# Design review: a minibinder against PRTRC system protein C

The target is PRTRC system protein C from Tetragenococcus.

Target sequence: MTKLKYGETTLPVGDNVTEEDGKASLARICPELSNATSEVTYEDGEKVIEFKVQSGTKGAGRIVARYNGEDLTLPEGTTAEDAKKSLSVVYPELANASIPEGELIDGDIIYNFKVQSGTKGIIA

Starting binder, 86 residues: SKREEEAVEKILELIDLMEEIVKKLDINELANQKIQYQAAMRRIKRIYRIIKDDEDLKEIMEEMKKRLKETNSLVNPIFKVDPELN

All structures and binding effects here are model predictions, and experiments might show something different.

Step 1. Consider Gln36→Ile, which is predicted to improve binding over the starting design. In the binder's second helix, both side chains rest against target Ser86 and Val89. A branched hydrocarbon probably suits the valine better than a polar amide does. Elsewhere, binder Ile50 reaches target Ala124, and binder Val75 loses a backbone hydrogen bond to target Thr9. This variant becomes the template, the best design so far, on which the next substitution is made.

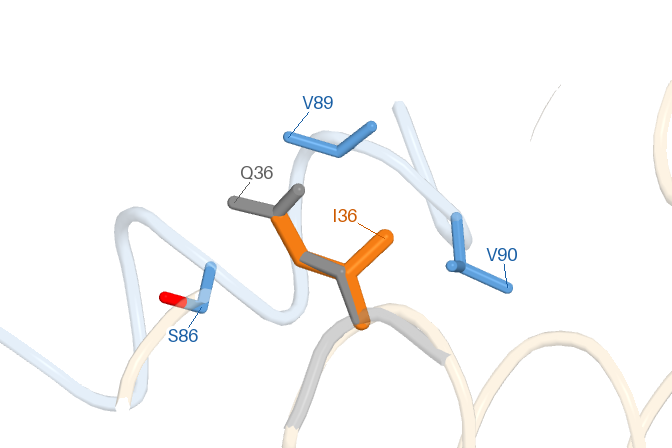
Gln36→Ile beside target Ser86, Val89 and Val90, with the old side chain gray, the new one orange and target residues blue. These views use one predicted model apiece and draw its polar contacts as dashes; the text counts only contacts that most of the models share.

Step 2. The Arg42→Ile variant is expected to bind more tightly than the template. Arginine, also in the second helix, hydrogen-bonds to the backbone of target Asp71 and touches Leu72. Isoleucine gives up that bond and lies against target Glu70 and Leu72, suggesting that compact nonpolar packing is worth more here. The substitution is carried forward.

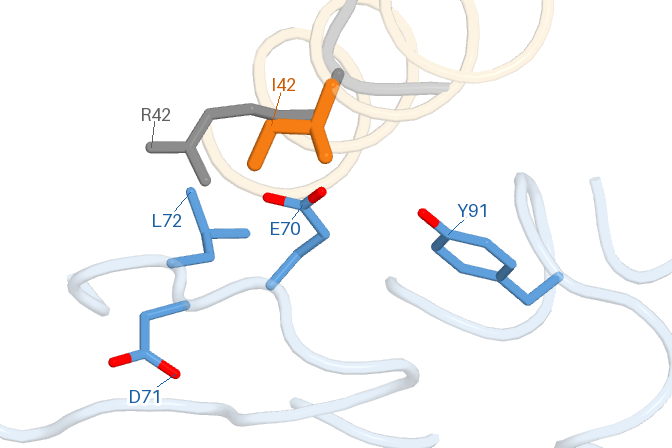
Arg42→Ile with target Glu70, Asp71, Leu72 and Tyr91.

Step 3. Set against the template, Ile78→Leu is judged equivalent in predicted binding. This residue, in the loop after the binder's third helix, keeps its contact with target Thr9 and trades Cys30 for Ile29. One hydrophobic contact seems to replace another, and the template keeps isoleucine.

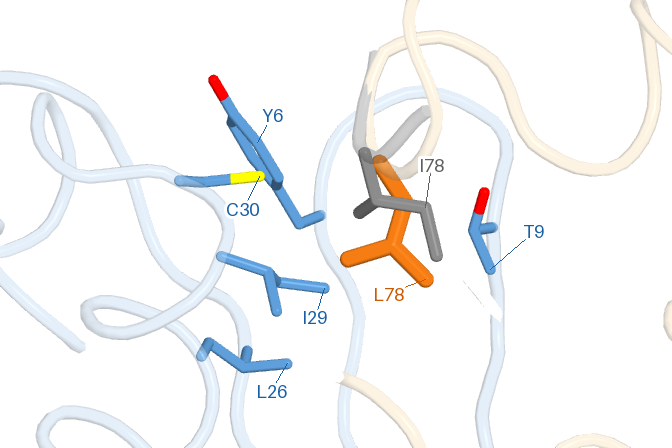
Ile78→Leu among target Tyr6, Thr9, Leu26, Ile29 and Cys30.

Step 4. Consider Leu74→Lys, which leaves modelled binding about the same. This third-helix residue hydrogen-bonds to target Thr9 through its backbone, which lysine can do as well as leucine. The substitution is not kept.

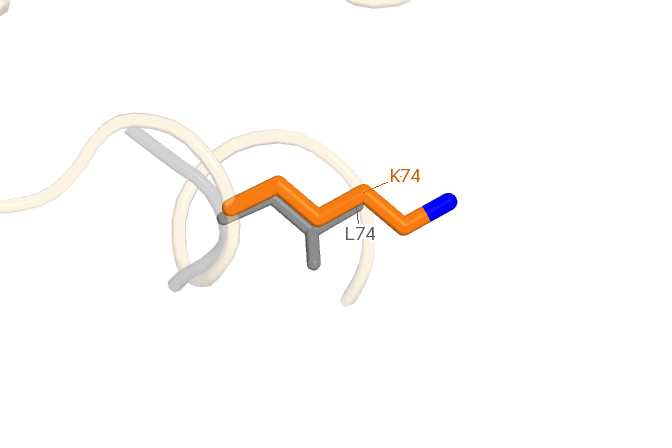
Leu74→Lys, with no target residue close enough to draw.

Step 5. The Arg43→Lys variant is predicted to bind about as tightly as the template. From the second helix, either residue donates a hydrogen bond to the backbone of target Val90 and lies along Val90 and Tyr91. A long aliphatic stem with a positive tip appears to serve in either form. Arginine stays.

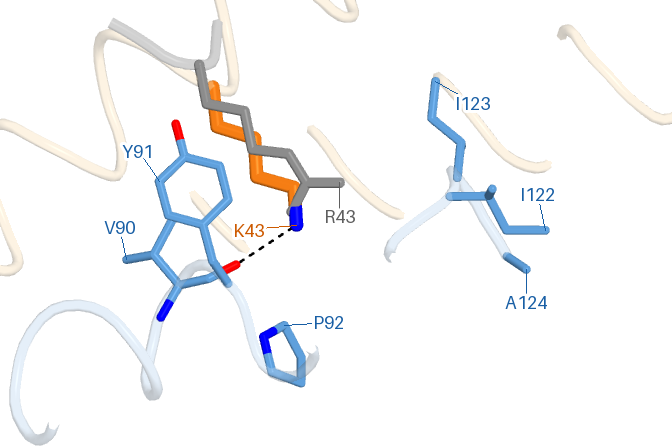
Arg43→Lys near target Val90, Tyr91 and Pro92.

Step 6. Compared with the template, Lys66→Arg shows no clear difference in computed binding. Neither side chain at this third-helix position makes a lasting contact with the target, and the charge is unchanged. Lysine stays.

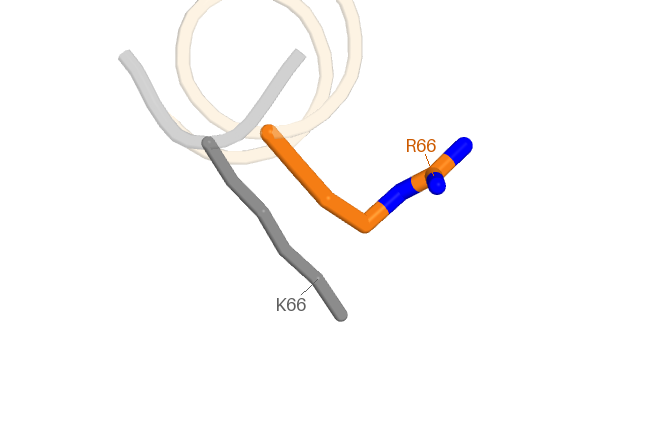
Lys66→Arg, with no target residue within drawing range.

Step 7. Consider Ser73→Thr, which is expected to leave binding much as it is. Both small hydroxyl residues only graze target Glu8 from the third helix, so the added methyl group seems to have little to work with. The template is unchanged.

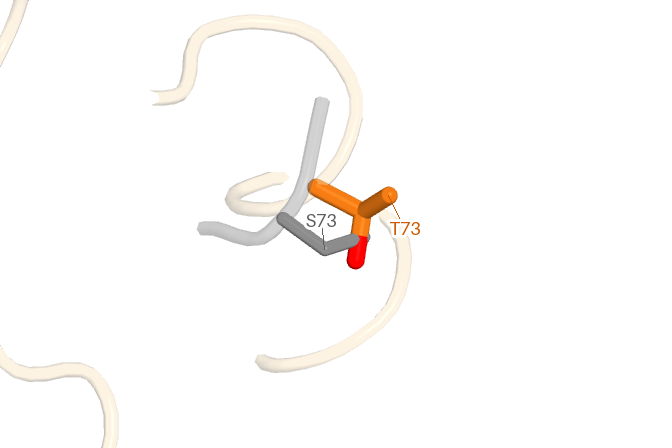
Ser73→Thr, with no target residue near enough to show.

Step 8. The Ala31→Lys variant is predicted to bind far less tightly than the template. Alanine, early in the second helix, sits against target Pro75. Lysine keeps that contact and adds a salt bridge to target Asp82. However, binder Lys34 loses its hold on target Ile29 and the Thr73 backbone, and binder Asn76 loses a hydrogen bond to target Thr9. The longer side chain may disturb how the helix seats, at a cost the salt bridge cannot repay. Alanine stays.

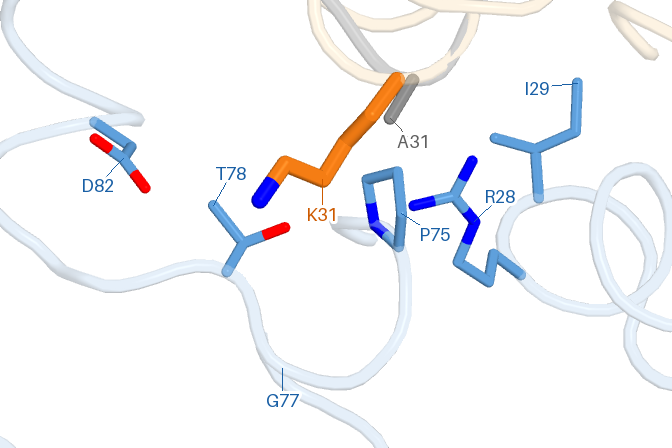
Ala31→Lys with target Arg28, Ile29, Pro75 and Asp82.

Step 9. Measured against the template's predicted binding, Ser73→Glu comes out level. Glutamate, like serine and threonine, only brushes target Glu8. The position is probably too peripheral for the like charges to matter, and serine is retained.

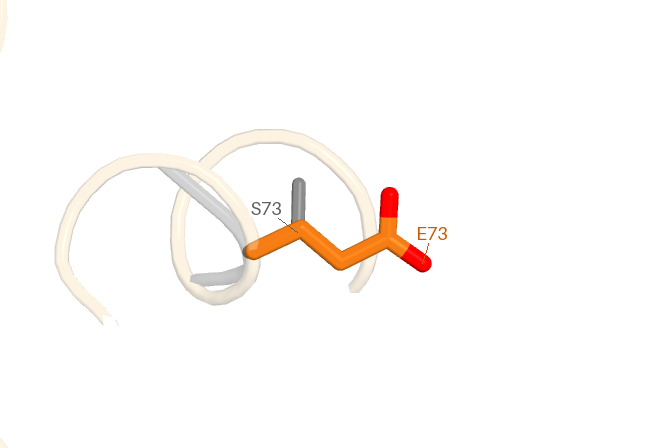
Ser73→Glu, with no target residue close enough to appear.

Step 10. Consider Leu17→Tyr, which has little effect on modelled binding. Either residue reaches from the first helix to target Val89. The aromatic ring is accommodated but finds no additional partner, and leucine stays.

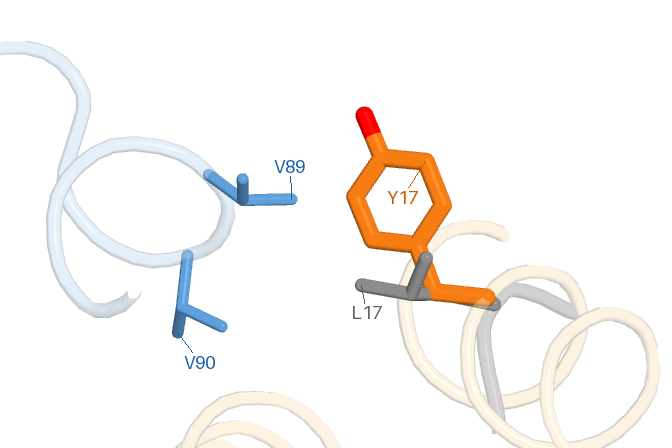
Leu17→Tyr beside target Val89 and Val90.

Step 11. The Leu74→Tyr variant is expected to bind about as tightly as the template. The backbone hydrogen bond to target Thr9 persists. With aliphatic, charged and aromatic residues all faring alike, the side chain here appears to matter little. The substitution is set aside.

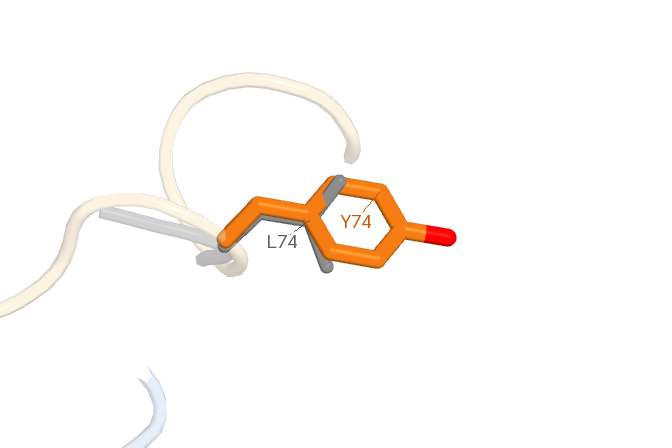
Leu74→Tyr, with no target residue in drawing range.

Step 12. Compared with the template, Asn76→Gly is judged far better in predicted binding. Asparagine, just after the third helix, uses its backbone to hydrogen-bond to target Glu8 and Thr9, whereas glycine only skims Thr9. The gains lie in the loop before the second helix: binder Ile27 forms a backbone-to-backbone hydrogen bond with target Val13 and reaches Val17, while binder Leu25 meets target Leu11. Binder Ile27 and Leu30 both leave that leucine, and binder Asn32 loses its bond to target Ser86. Glycine's flexibility may let the binder settle into a better register, since its own contacts do not explain the gain. This variant becomes the template.

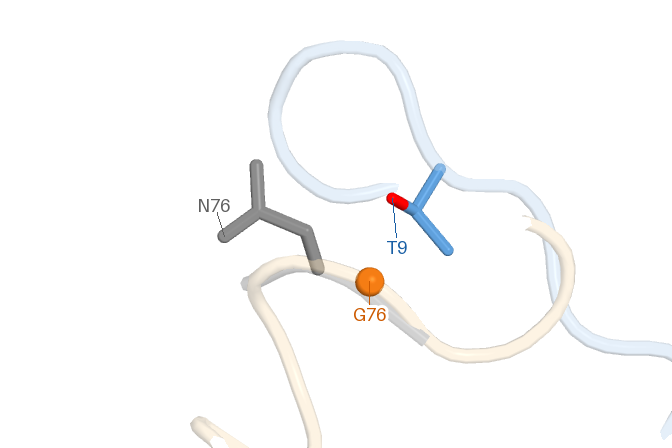
Asn76→Gly next to target Thr9.

Step 13. Consider Ile78→Leu on the new template, where it is predicted to worsen binding. Isoleucine now nestles against target Tyr6, Thr9 and Leu11, while leucine contacts Thr9 and Ile29, as it does in step 3. Binder Ile27 also loses its hydrogen bonds to target Val13 and Ser25 and its contact with Val17, although a few contacts return along the second helix. Leucine seems to undo the arrangement that comes with Gly76, which would explain why it costs nothing on the earlier template. Isoleucine stays.

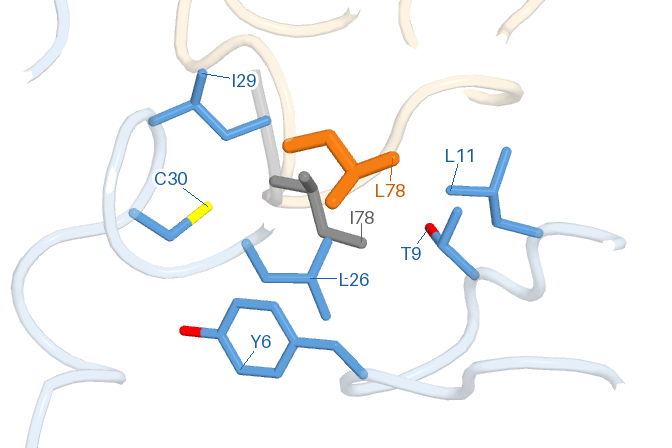
Ile78→Leu among target Tyr6, Thr9, Leu11 and Ile29.

Step 14. The Gln38→Glu variant is expected to bind about as tightly as the template. Both similarly shaped side chains lean from the second helix onto target Leu72, so the contact probably depends more on the stem than on the charge at the tip. Glutamine is retained.

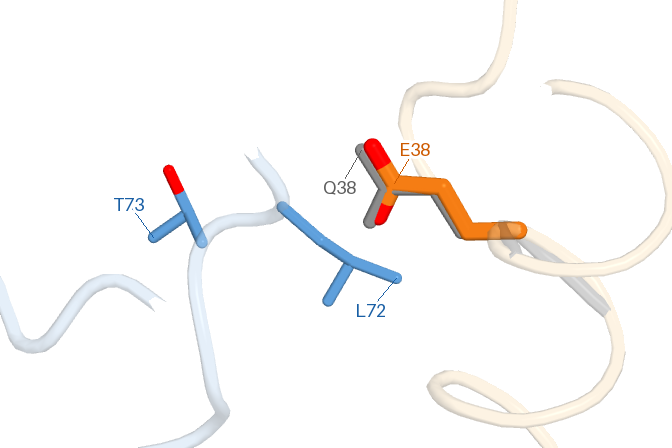
Gln38→Glu beside target Leu72 and Thr73.

Step 15. Set against the template, Leu14→Gly is equivalent in computed binding. Leucine in the first helix makes only glancing contact with target Val90, and glycine makes no steady contact. Binder Ile35 also loses touch with target Leu87. Neither loss seems decisive, but glycine generally destabilizes helices, so the result says little about folding. Leucine stays.

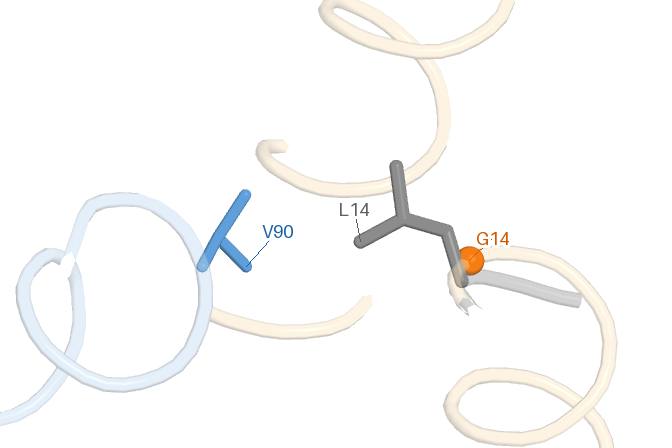
Leu14→Gly near target Val90.

Step 16. Consider Val75→Leu, which is predicted to weaken binding. Valine, at the end of the third helix, lightly touches target Thr9 and Leu11, and leucine brushes only Leu11. So small a change in contacts does not readily explain the result. Valine stays.

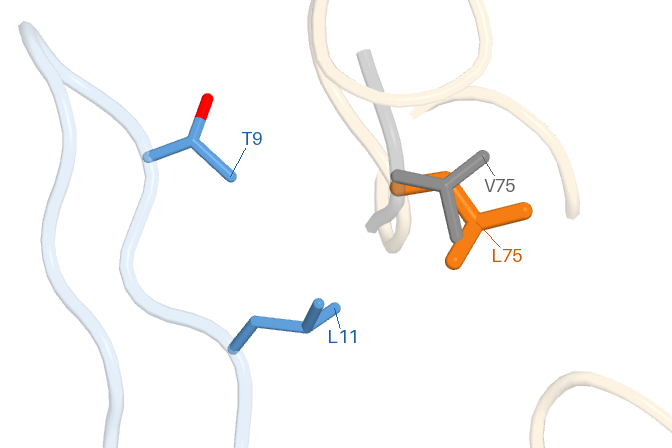
Val75→Leu with target Thr9 and Leu11.

Step 17. The Ile27→Lys variant is expected to bind far less tightly than the template. Lysine keeps this loop residue's backbone hydrogen bonds to target Val13 and Ser25 and still touches Val13 and Val17, but its packing shifts from Ser25 to Asp21. Binder Leu30 also moves from target Ile29 to Val13. A charged, flexible chain probably fills the site beside the two valines poorly, even with an aspartate nearby. Isoleucine stays.

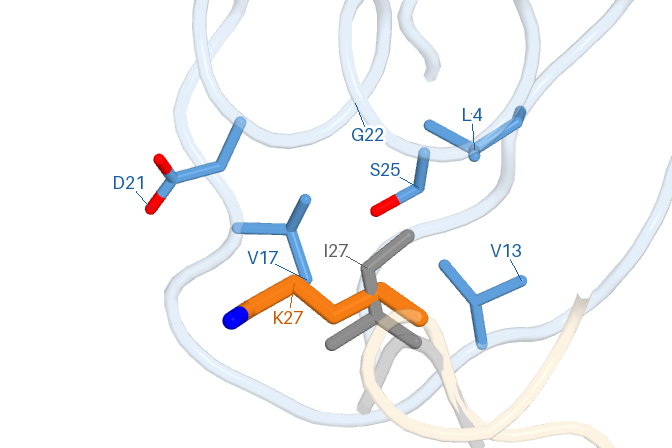
Ile27→Lys among target Val13, Val17, Asp21 and Ser25.

The best design is the one from step 12, carrying Gln36→Ile/Arg42→Ile/Asn76→Gly. It is predicted to bind far better than the starting design, and its interface is modelled with confidence.

Final sequence: SKREEEAVEKILELIDLMEEIVKKLDINELANQKIIYQAAMIRIKRIYRIIKDDEDLKEIMEEMKKRLKETNSLVGPIFKVDPELN

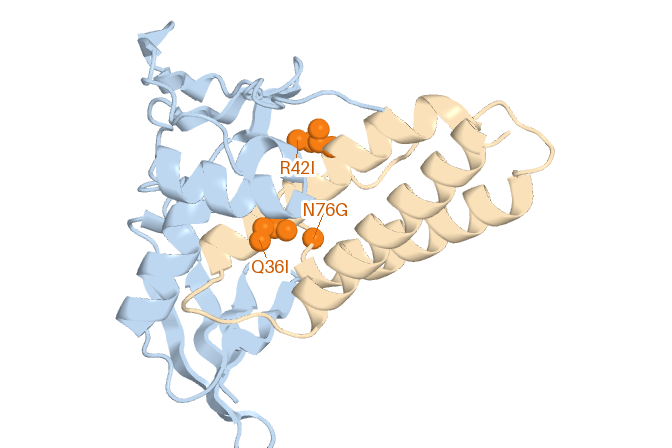
The whole final complex, with the target pale blue, the binder pale orange and the side chains that differ from the start as orange spheres.

The predictions favor a largely nonpolar face on the binder's second helix. Isoleucine suits position 36, against target Ser86 and Val89, and position 42, against target Glu70 and Leu72. Binder Ile35 and Ala39, neither of them varied, cover target Leu72, Leu74, Pro75, Leu87 and Val90 between them. Position 31 does better with alanine than with lysine beside target Pro75, and position 43 accepts arginine or lysine to reach the target's Val90 backbone. The salt bridges from binder Arg46 to target Glu70 and from binder Lys80 to target Glu32 appear in both the starting and final designs, though their value is untested.

In and around the binder's loops, the predictions favor isoleucine at 27 against target Val13 and Val17, valine at 75, glycine at 76, and isoleucine at 78 against target Tyr6, Thr9 and Leu11. They argue against lysine at 27 or 31, leucine at 75, and leucine at 78 once Gly76 is in place. Binder positions 14, 17, 38, 66, 73 and 74 tolerate the substitutions tried without a predicted gain. Overall, this target appears to reward well-fitted hydrophobic side chains and freedom at position 76 more than added polar bonds.